# Fitting a nanobody to a glutamyl-tRNA reductase dimerisation domain protein

The target is a protein from the archaeal family Haloferacaceae, annotated as containing a glutamyl-tRNA reductase dimerisation domain. The binding site lies almost entirely on helices and mixes hydrophobic side chains with polar and acidic ones.

Target sequence: MTDLSPDVHAVLTQLLDEAREHVRAGDSETAYELVETGETVTKNKVPAGELKARLLHGWAELPSLVEHDPAVATEYLQSMQRLLDEQSG

The binder is a 122-residue nanobody, starting from: QVQLQESGGGLVQAGGSLRLSCAASGTISRIRMMGWYRQAPGKEREFVATILSNGKTRYADSVKGRFTISRDNAKNTVYLQMNSLKPEDTAVYYCAVLASVSSSNDDIGLYWGQGTQVTVSS

In silico complex, binder last:
Amino acid sequence: MTDLSPDVHAVLTQLLDEAREHVRAGDSETAYELVETGETVTKNKVPAGELKARLLHGWAELPSLVEHDPAVATEYLQSMQRLLDEQSG
Amino acid sequence: QVQLQESGGGLVQAGGSLRLSCAASGTISRIRMMGWYRQAPGKEREFVATILSNGKTRYADSVKGRFTISRDNAKNTVYLQMNSLKPEDTAVYYCAVLASVSSSNDDIGLYWGQGTQVTVSS
Repeated sequence: MTDLSPDVHAVLTQLLDEAREHVRAGDSETAYELVETGETVTKNKVPAGELKARLLHGWAELPSLVEHDPAVATEYLQSMQRLLDEQSG
Repeated sequence: QVQLQESGGGLVQAGGSLRLSCAASGTISRIRMMGWYRQAPGKEREFVATILSNGKTRYADSVKGRFTISRDNAKNTVYLQMNSLKPEDTAVYYCAVLASVSSSNDDIGLYWGQGTQVTVSS
């Protein structure tokens, strides 16, 4: 169980959505910036625990996927969104 | 600390235009993302538009072609130009800013405005 604030949940959701859209559009440079921002928000705003560890792992894997396998990167971003949504009170 | 000041809301007839502003003040090192969200009574908050530090923008499908987000980096201000307004655009509009307040990338803050009411009458 994680105590993620609704504001942090909303911002992470938006960052995942934005990253997914730019990966689909072939805009890898923008996707890299969004991944960096998502990692920073996760480090600073997500409480210690399993969610934080899994999100940080995901953000770390994404640059290689964006570069080498954009379709997989899109699916991976969607799986991170599902992980984020599974945290509830 | 960062404070956000929203302005530009009001009452307008369908087909009209409004321009929202959101000025960020305080100690700001770097703005990563600025955006607009809205919430109508009895509904969940929804995304409207974002602008990234590199100038790239994204819009909700419901506002594409009618709304334009822009920013003035010298003033740390984001704007939302809303044209061809419809009654379904009626909502409280919230500005959101993700910004660093020091030179450290780890010192990032999430800031929300208090909201500005937009009412579109038929």

Residues are numbered sequentially along each chain, without an antibody numbering scheme. All structures and outcomes here are computed, and none has been measured. Each mutant is built on the running best and compared with it.

## The binder's loops and the rim of the site

The S29Y variant's affinity probably stays level with the running best, at this point the starting design. Neither serine nor tyrosine at this CDR1 position keeps a steady contact with the target, so the added ring seems to have nothing to engage.

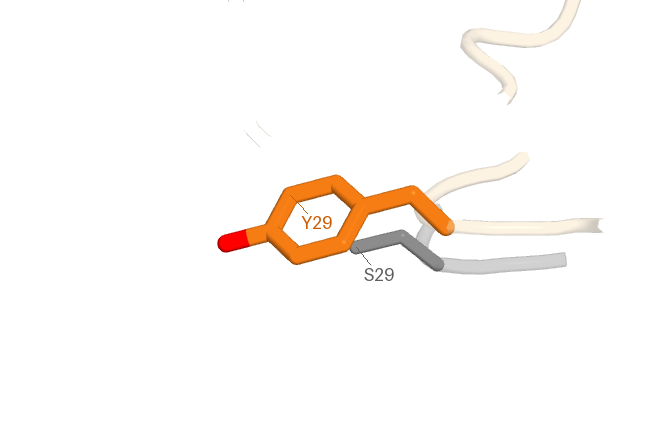
S29Y, with the old side chain in gray and the new one in orange; target residues, blue in these close-ups, are too distant to appear here. The close-ups each come from a single predicted structure, whose polar contacts are dashed; the text counts only contacts that most of the models share.

Predicted affinity following L52R turns out far lower. The CDR2 leucine rests against target L34, while the arginine mutant has no reliably modelled binding position. A long, charged side chain is probably a poor partner for that hydrophobic spot.

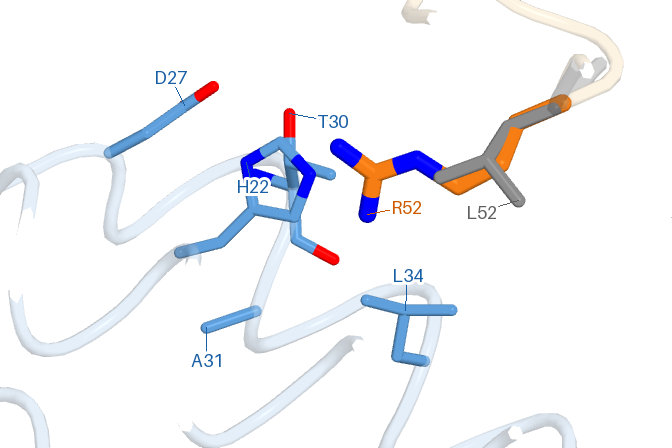
L52R laid onto the earlier design's pose, with target H22, D27, T30, A31 and L34.

For the binder carrying D106Q, the modelled association is on par with the running best. Both residues at this CDR3 position make a backbone hydrogen bond to target N44, which may explain why the aspartate's charge is dispensable.

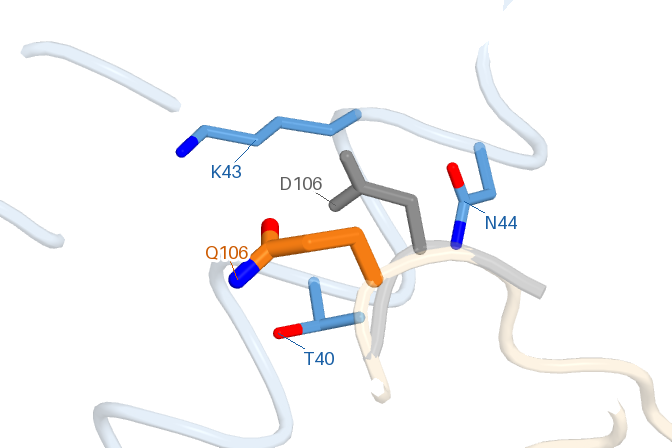
D106Q with target T40, K43 and N44.

The D107E variant's affinity probably sinks below the running best. Aspartate and glutamate alike only graze target N44 from CDR3. Farther away, binder R58 trades its salt bridge with target E18 for one with D17, though it is unclear whether this causes the drop.

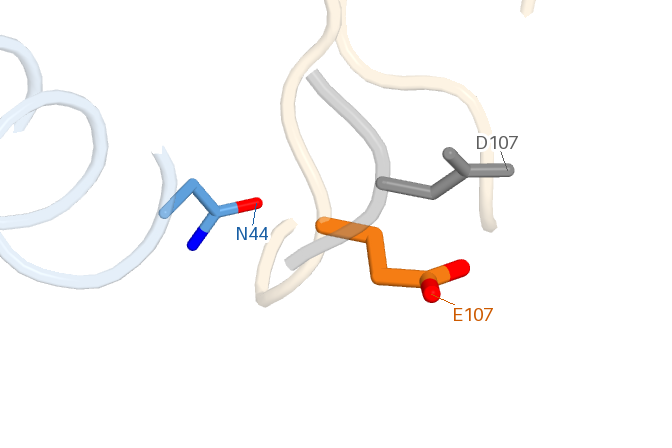
D107E beside target N44.

Computed affinity following K56V turns out much lower. The CDR2 lysine forms a salt bridge with D27 in a target loop, and with valine the complex cannot be modelled with confidence. Valine has neither the charge nor the reach for that pairing, which suggests that it helps anchor the binder.

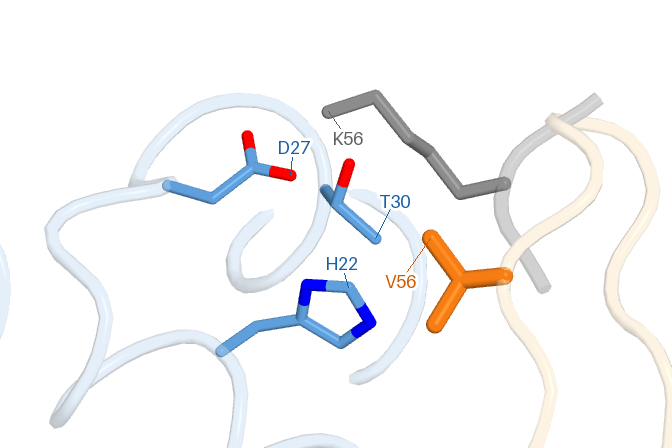
K56V with target H22, D27 and T30.

For the binder carrying T50Y+D106F, the predicted association is strongly disfavored relative to the running best. Originally, T50 in CDR2 lies against target Q14 and hydrogen-bonds to E18, while binder D106 holds target N44. With two aromatic rings in their place, no dependable arrangement emerges. Crowding is plausible, but either substitution could be responsible.

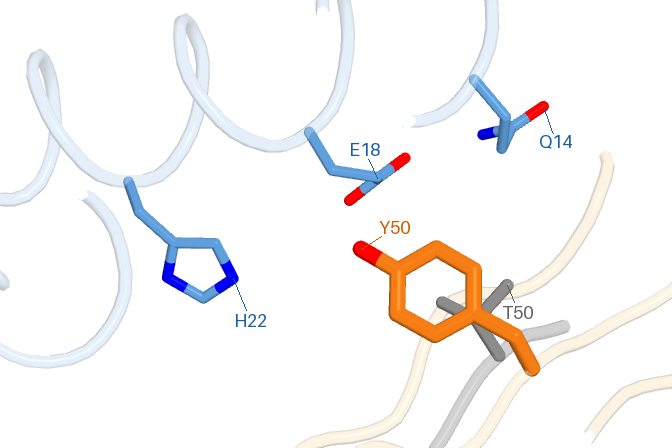
The T50Y substitution with target Q14, E18 and H22.

## CDR3, CDR2 and the hydrophobic patch

The S100D+S103P variant's affinity probably rises above the running best, and both substitutions are carried forward. Neither CDR3 position touches the target steadily, before or after. Elsewhere, binder R32 settles against target T37 and binder W112 gains a hydrogen bond to target D7, while the salt bridge from binder R58 to target E18 is lost. Proline restricts the backbone and might steady the loop, but the two substitutions cannot be credited separately.

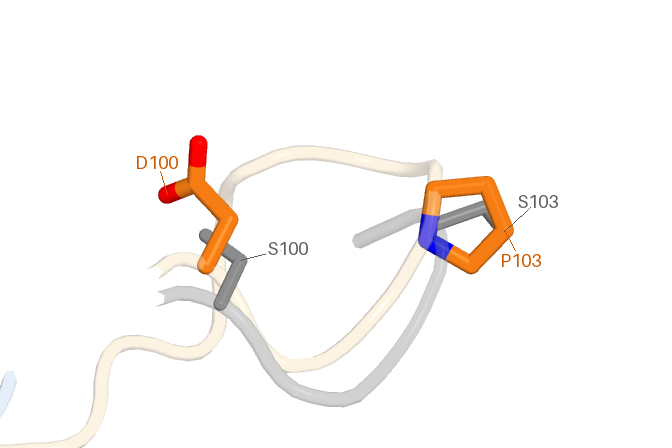
S100D+S103P, with no target residue near enough to be drawn.

Modelled affinity following L98F turns out far lower. Leucine at this CDR3 position meets target V41, whereas phenylalanine leaves the binder without a convincing placement. Both are hydrophobic, so the likely trouble is the size and flat shape of the ring.

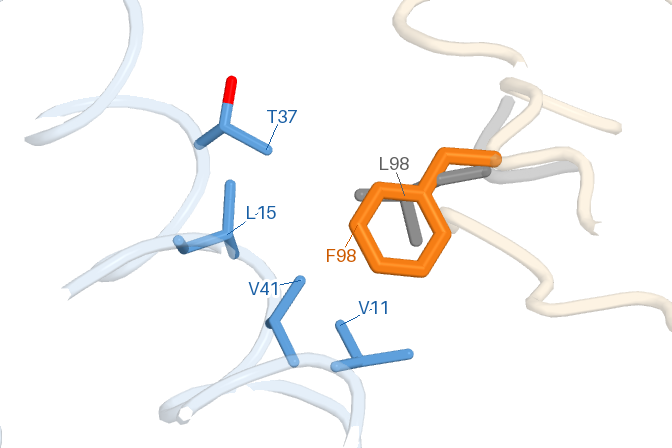
L98F among target V11, L15, T37 and V41.

For the binder carrying L52Y+N54H, the predicted association is heavily disfavored. The running best uses L52 to cover target L34 and N54 to hydrogen-bond to target T30, and the mutant yields no trustworthy complex. Two rings may be too much for this stretch of CDR2, although their individual effects are unknown.

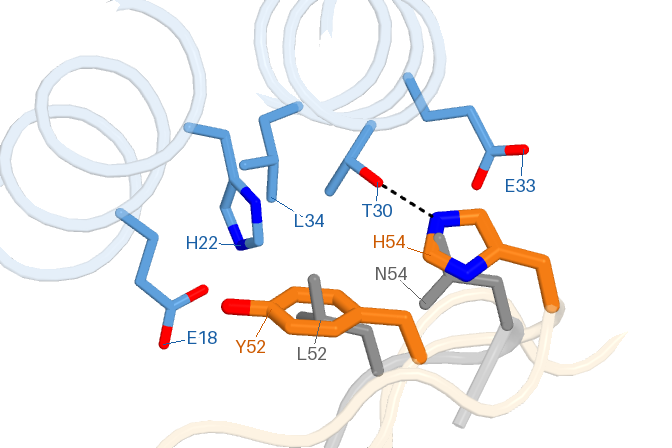
L52Y+N54H with target E18, H22, T30, E33 and L34.

The L52I variant's affinity probably falls below the running best. Isoleucine keeps the contact with target L34 and adds one with T30, but binder W112 loses its hydrogen bond to target D7. Branching closer to the backbone may change how the binder sits, so hydrophobicity alone seems insufficient here.

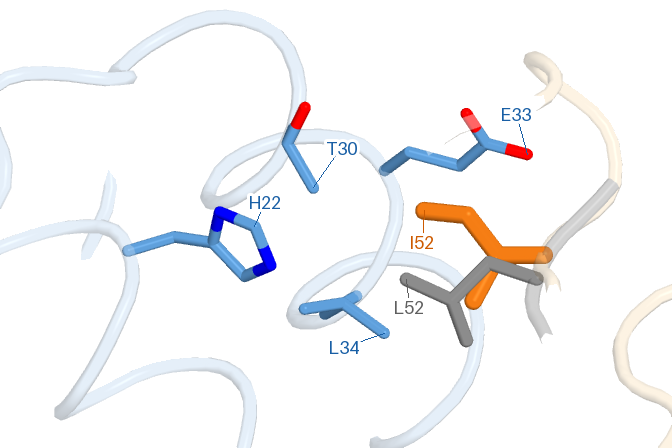
L52I with target H22, T30, E33 and L34.

Predicted affinity following L98Y turns out sharply lower. Where leucine touches target V41, tyrosine makes no lasting contact at all. Like phenylalanine, it brings a ring that appears to fit poorly, and it adds a hydroxyl that is hard to satisfy among hydrophobic neighbors.

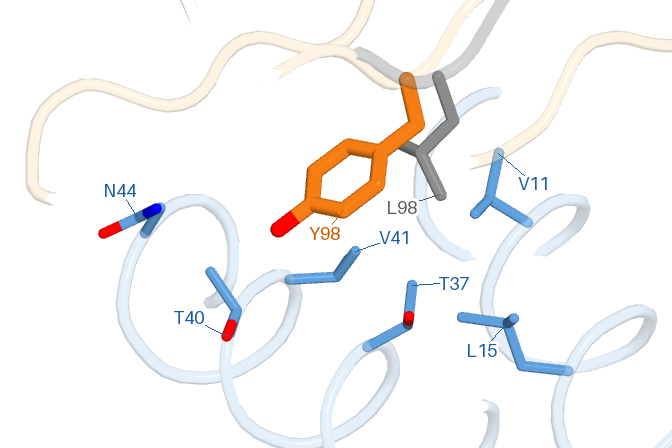
L98Y with target V11, L15, T37, T40, V41 and N44.

## The polar contacts and their surroundings

For the binder carrying T50R+N54E, the computed association is disfavored relative to the running best. Arginine forms a salt bridge with target E18 but gives up threonine's contact with Q14. Glutamate loses asparagine's hydrogen bond to target T30 and puts a negative charge near target E33. Binder M33, L52 and K56 also come away from target L15, L34 and H22, respectively. Bulk at position 50 and repulsion at 54 could both outweigh the new bridge.

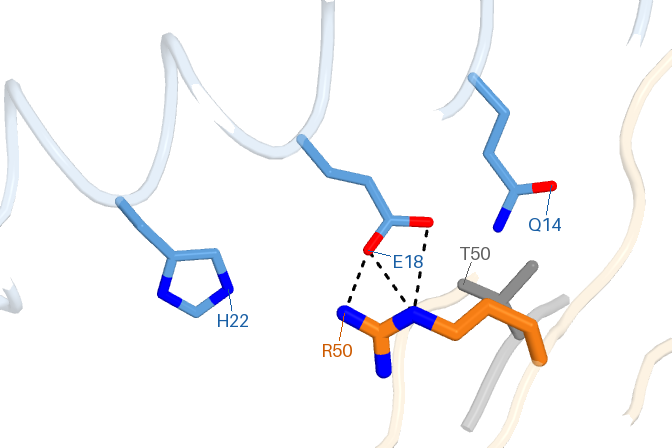
The T50R substitution with target Q14, E18 and H22.

The M34A variant's affinity probably climbs above the running best, and the alanine joins S100D+S103P. Neither residue at this CDR1 position makes steady contact with the target. Even so, binder R58 regains its salt bridge with target E18, and binder L98 reaches target L15. This position usually faces a nanobody's core, so a smaller side chain may let the nearby loops settle differently.

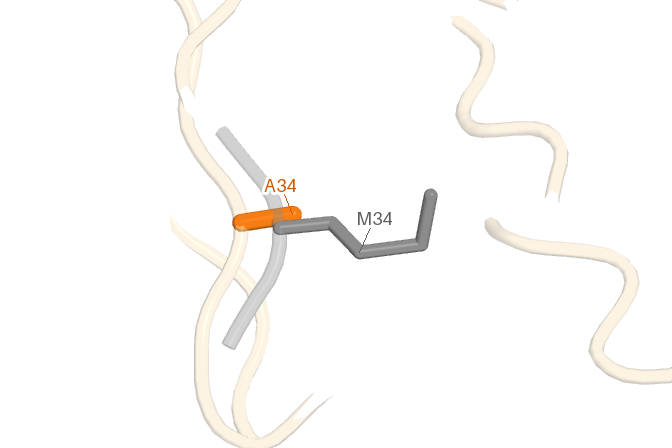
M34A, with no target residue close enough to show.

Expected affinity following N105Y turns out essentially unchanged, and the running best stays. The CDR3 asparagine skims target E36 and T40, and tyrosine skims only T40. The position seems too peripheral for a larger side chain to matter.

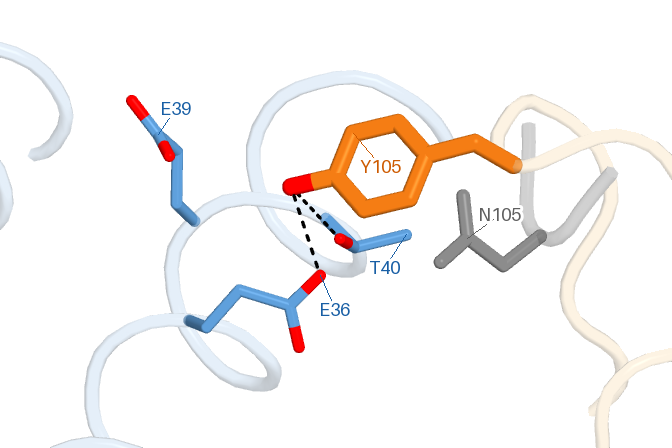
N105Y near target E36, E39 and T40.

For the binder carrying T50H, the predicted association is strongly disfavored. Histidine hydrogen-bonds to both target Q14 and E18, where threonine bonds only to E18, but it no longer nestles against Q14. Binder K56 also loses target H22, and binder L98 loses target L15. A larger residue here may prop the surfaces apart, which would also fit the tyrosine and arginine double mutants.

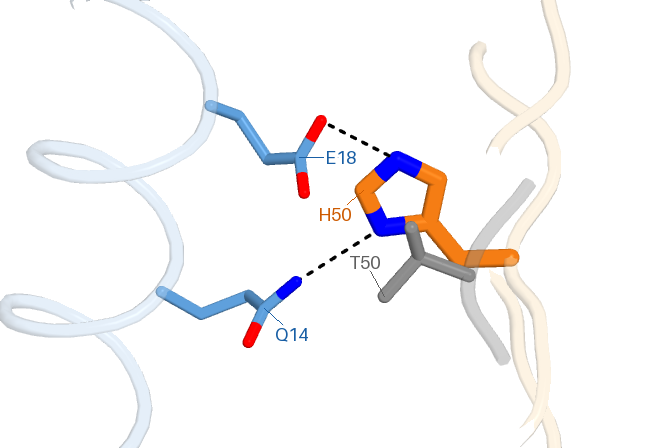
T50H with target Q14 and E18.

## Along the target's helices

With M34A now in place, the L98F variant's affinity again probably sinks far below the running best. Leucine by now spans target V11, L15 and V41, while phenylalanine keeps the first two and misses V41. Leucine's shape seems better suited to bridging these separate stretches of helix.

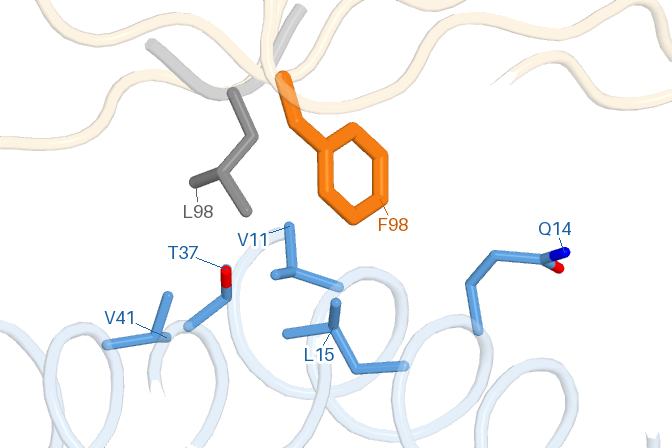
L98F with target V11, Q14, L15, T37 and V41.

Predicted affinity following L110I turns out higher, and this mutant becomes the running best. Both side chains contact target D7, V8 and V11 from CDR3, and binder T50 now also fits against target E18. The contacts explain little, though isoleucine may seat the binder more snugly. The same swap lowers predicted affinity at position 52, so its value depends on the surroundings.

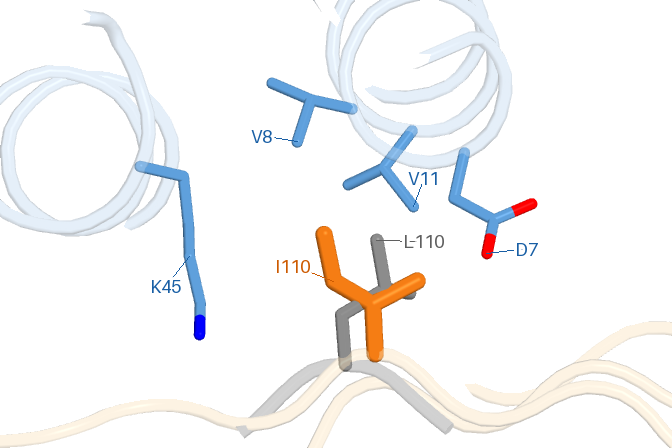
L110I with target D7, V8, V11 and K45.

For the binder carrying R32I, the modelled association is disfavored relative to the running best. The CDR1 arginine lies along target T37 and hydrogen-bonds to it, while isoleucine only brushes it. Binder D107 gains a hydrogen bond to target N44, and binder I108 shifts from N44 toward T37. Binder L98 loses target V41, and binder W112 loses its hydrogen bond to target D7. Arginine's reach and polar tip probably help keep the interface aligned.

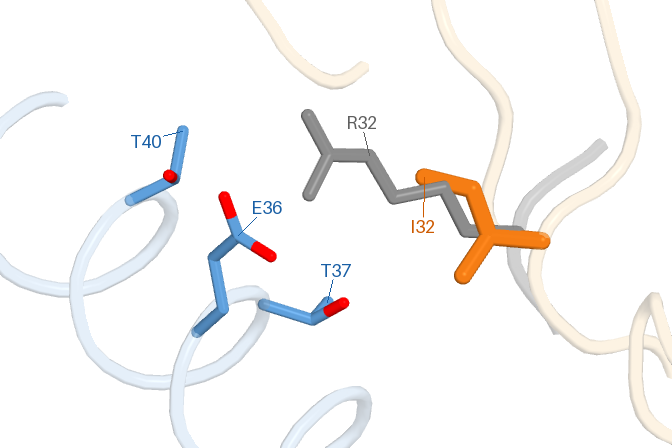
R32I with target E36, T37 and T40.

The D106N+I110K variant's affinity probably drops far below the running best. Asparagine preserves the backbone hydrogen bond to target N44, but lysine retains only target V11, losing isoleucine's contacts with D7 and V8. Binder F47 and T50 lose their packing against target Q14, and T50 against E18 too. A charge beside the target's valines is the likelier cause, given that glutamine is tolerated at 106, but neither substitution is tested alone.

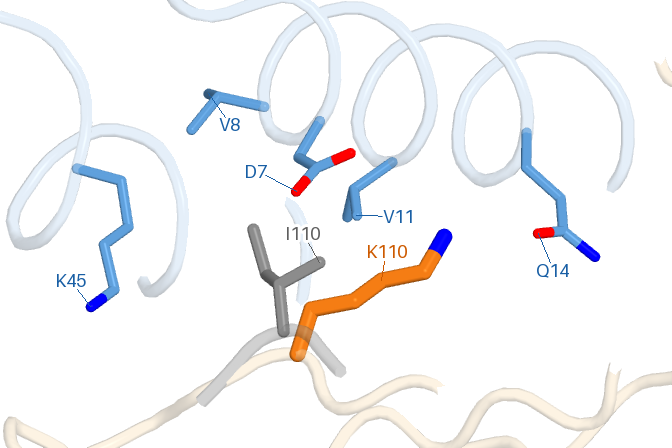
The I110K substitution with target D7, V8, V11, Q14 and K45.

## What this target wants

The best design overall carries M34A+S100D+S103P+L110I. It is predicted to bind far better than the starting design, with a confidently modelled interface.

Final sequence: QVQLQESGGGLVQAGGSLRLSCAASGTISRIRMAGWYRQAPGKEREFVATILSNGKTRYADSVKGRFTISRDNAKNTVYLQMNSLKPEDTAVYYCAVLADVSPSNDDIGIYWGQGTQVTVSS

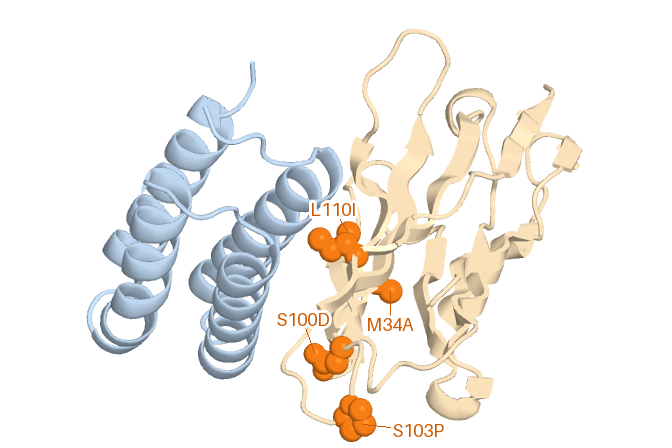
The final complex, with the target in pale blue, the binder in pale orange and the side chains that differ from the start as orange spheres.

The predictions favor aliphatic side chains of the right shape over the target's hydrophobic patch. That means leucine at binder position 98 for target V11, L15 and V41, leucine at 52 for target L34, and isoleucine at 110 for target V8 and V11. Binder M33 and I108 extend this packing, while framework residues Y37 and F47 meet target Q14 and W112 meets target D7, though none of these five is varied.

Around the patch, the modelled interface pairs binder K56 with target D27, binder R58 with target E18, binder R32 with target T37, and binder N54 with target T30. Position 50 appears to need a small polar residue such as threonine. Position 106 bonds through the backbone and accepts glutamine, while 29 and 105 accept tyrosine with no predicted gain. Positions without steady target contact still deserve attention, since three of the four retained substitutions sit at such sites.

The predictions argue against rings at binder position 98, arginine or isoleucine at 52, bulk at 50, and removing the long basic side chains at 32 and 56. Even lengthening D107 to glutamate is disfavored. On the weaker evidence of double mutants, they also discourage an acid at 54, beside target E33, and a lysine at 110.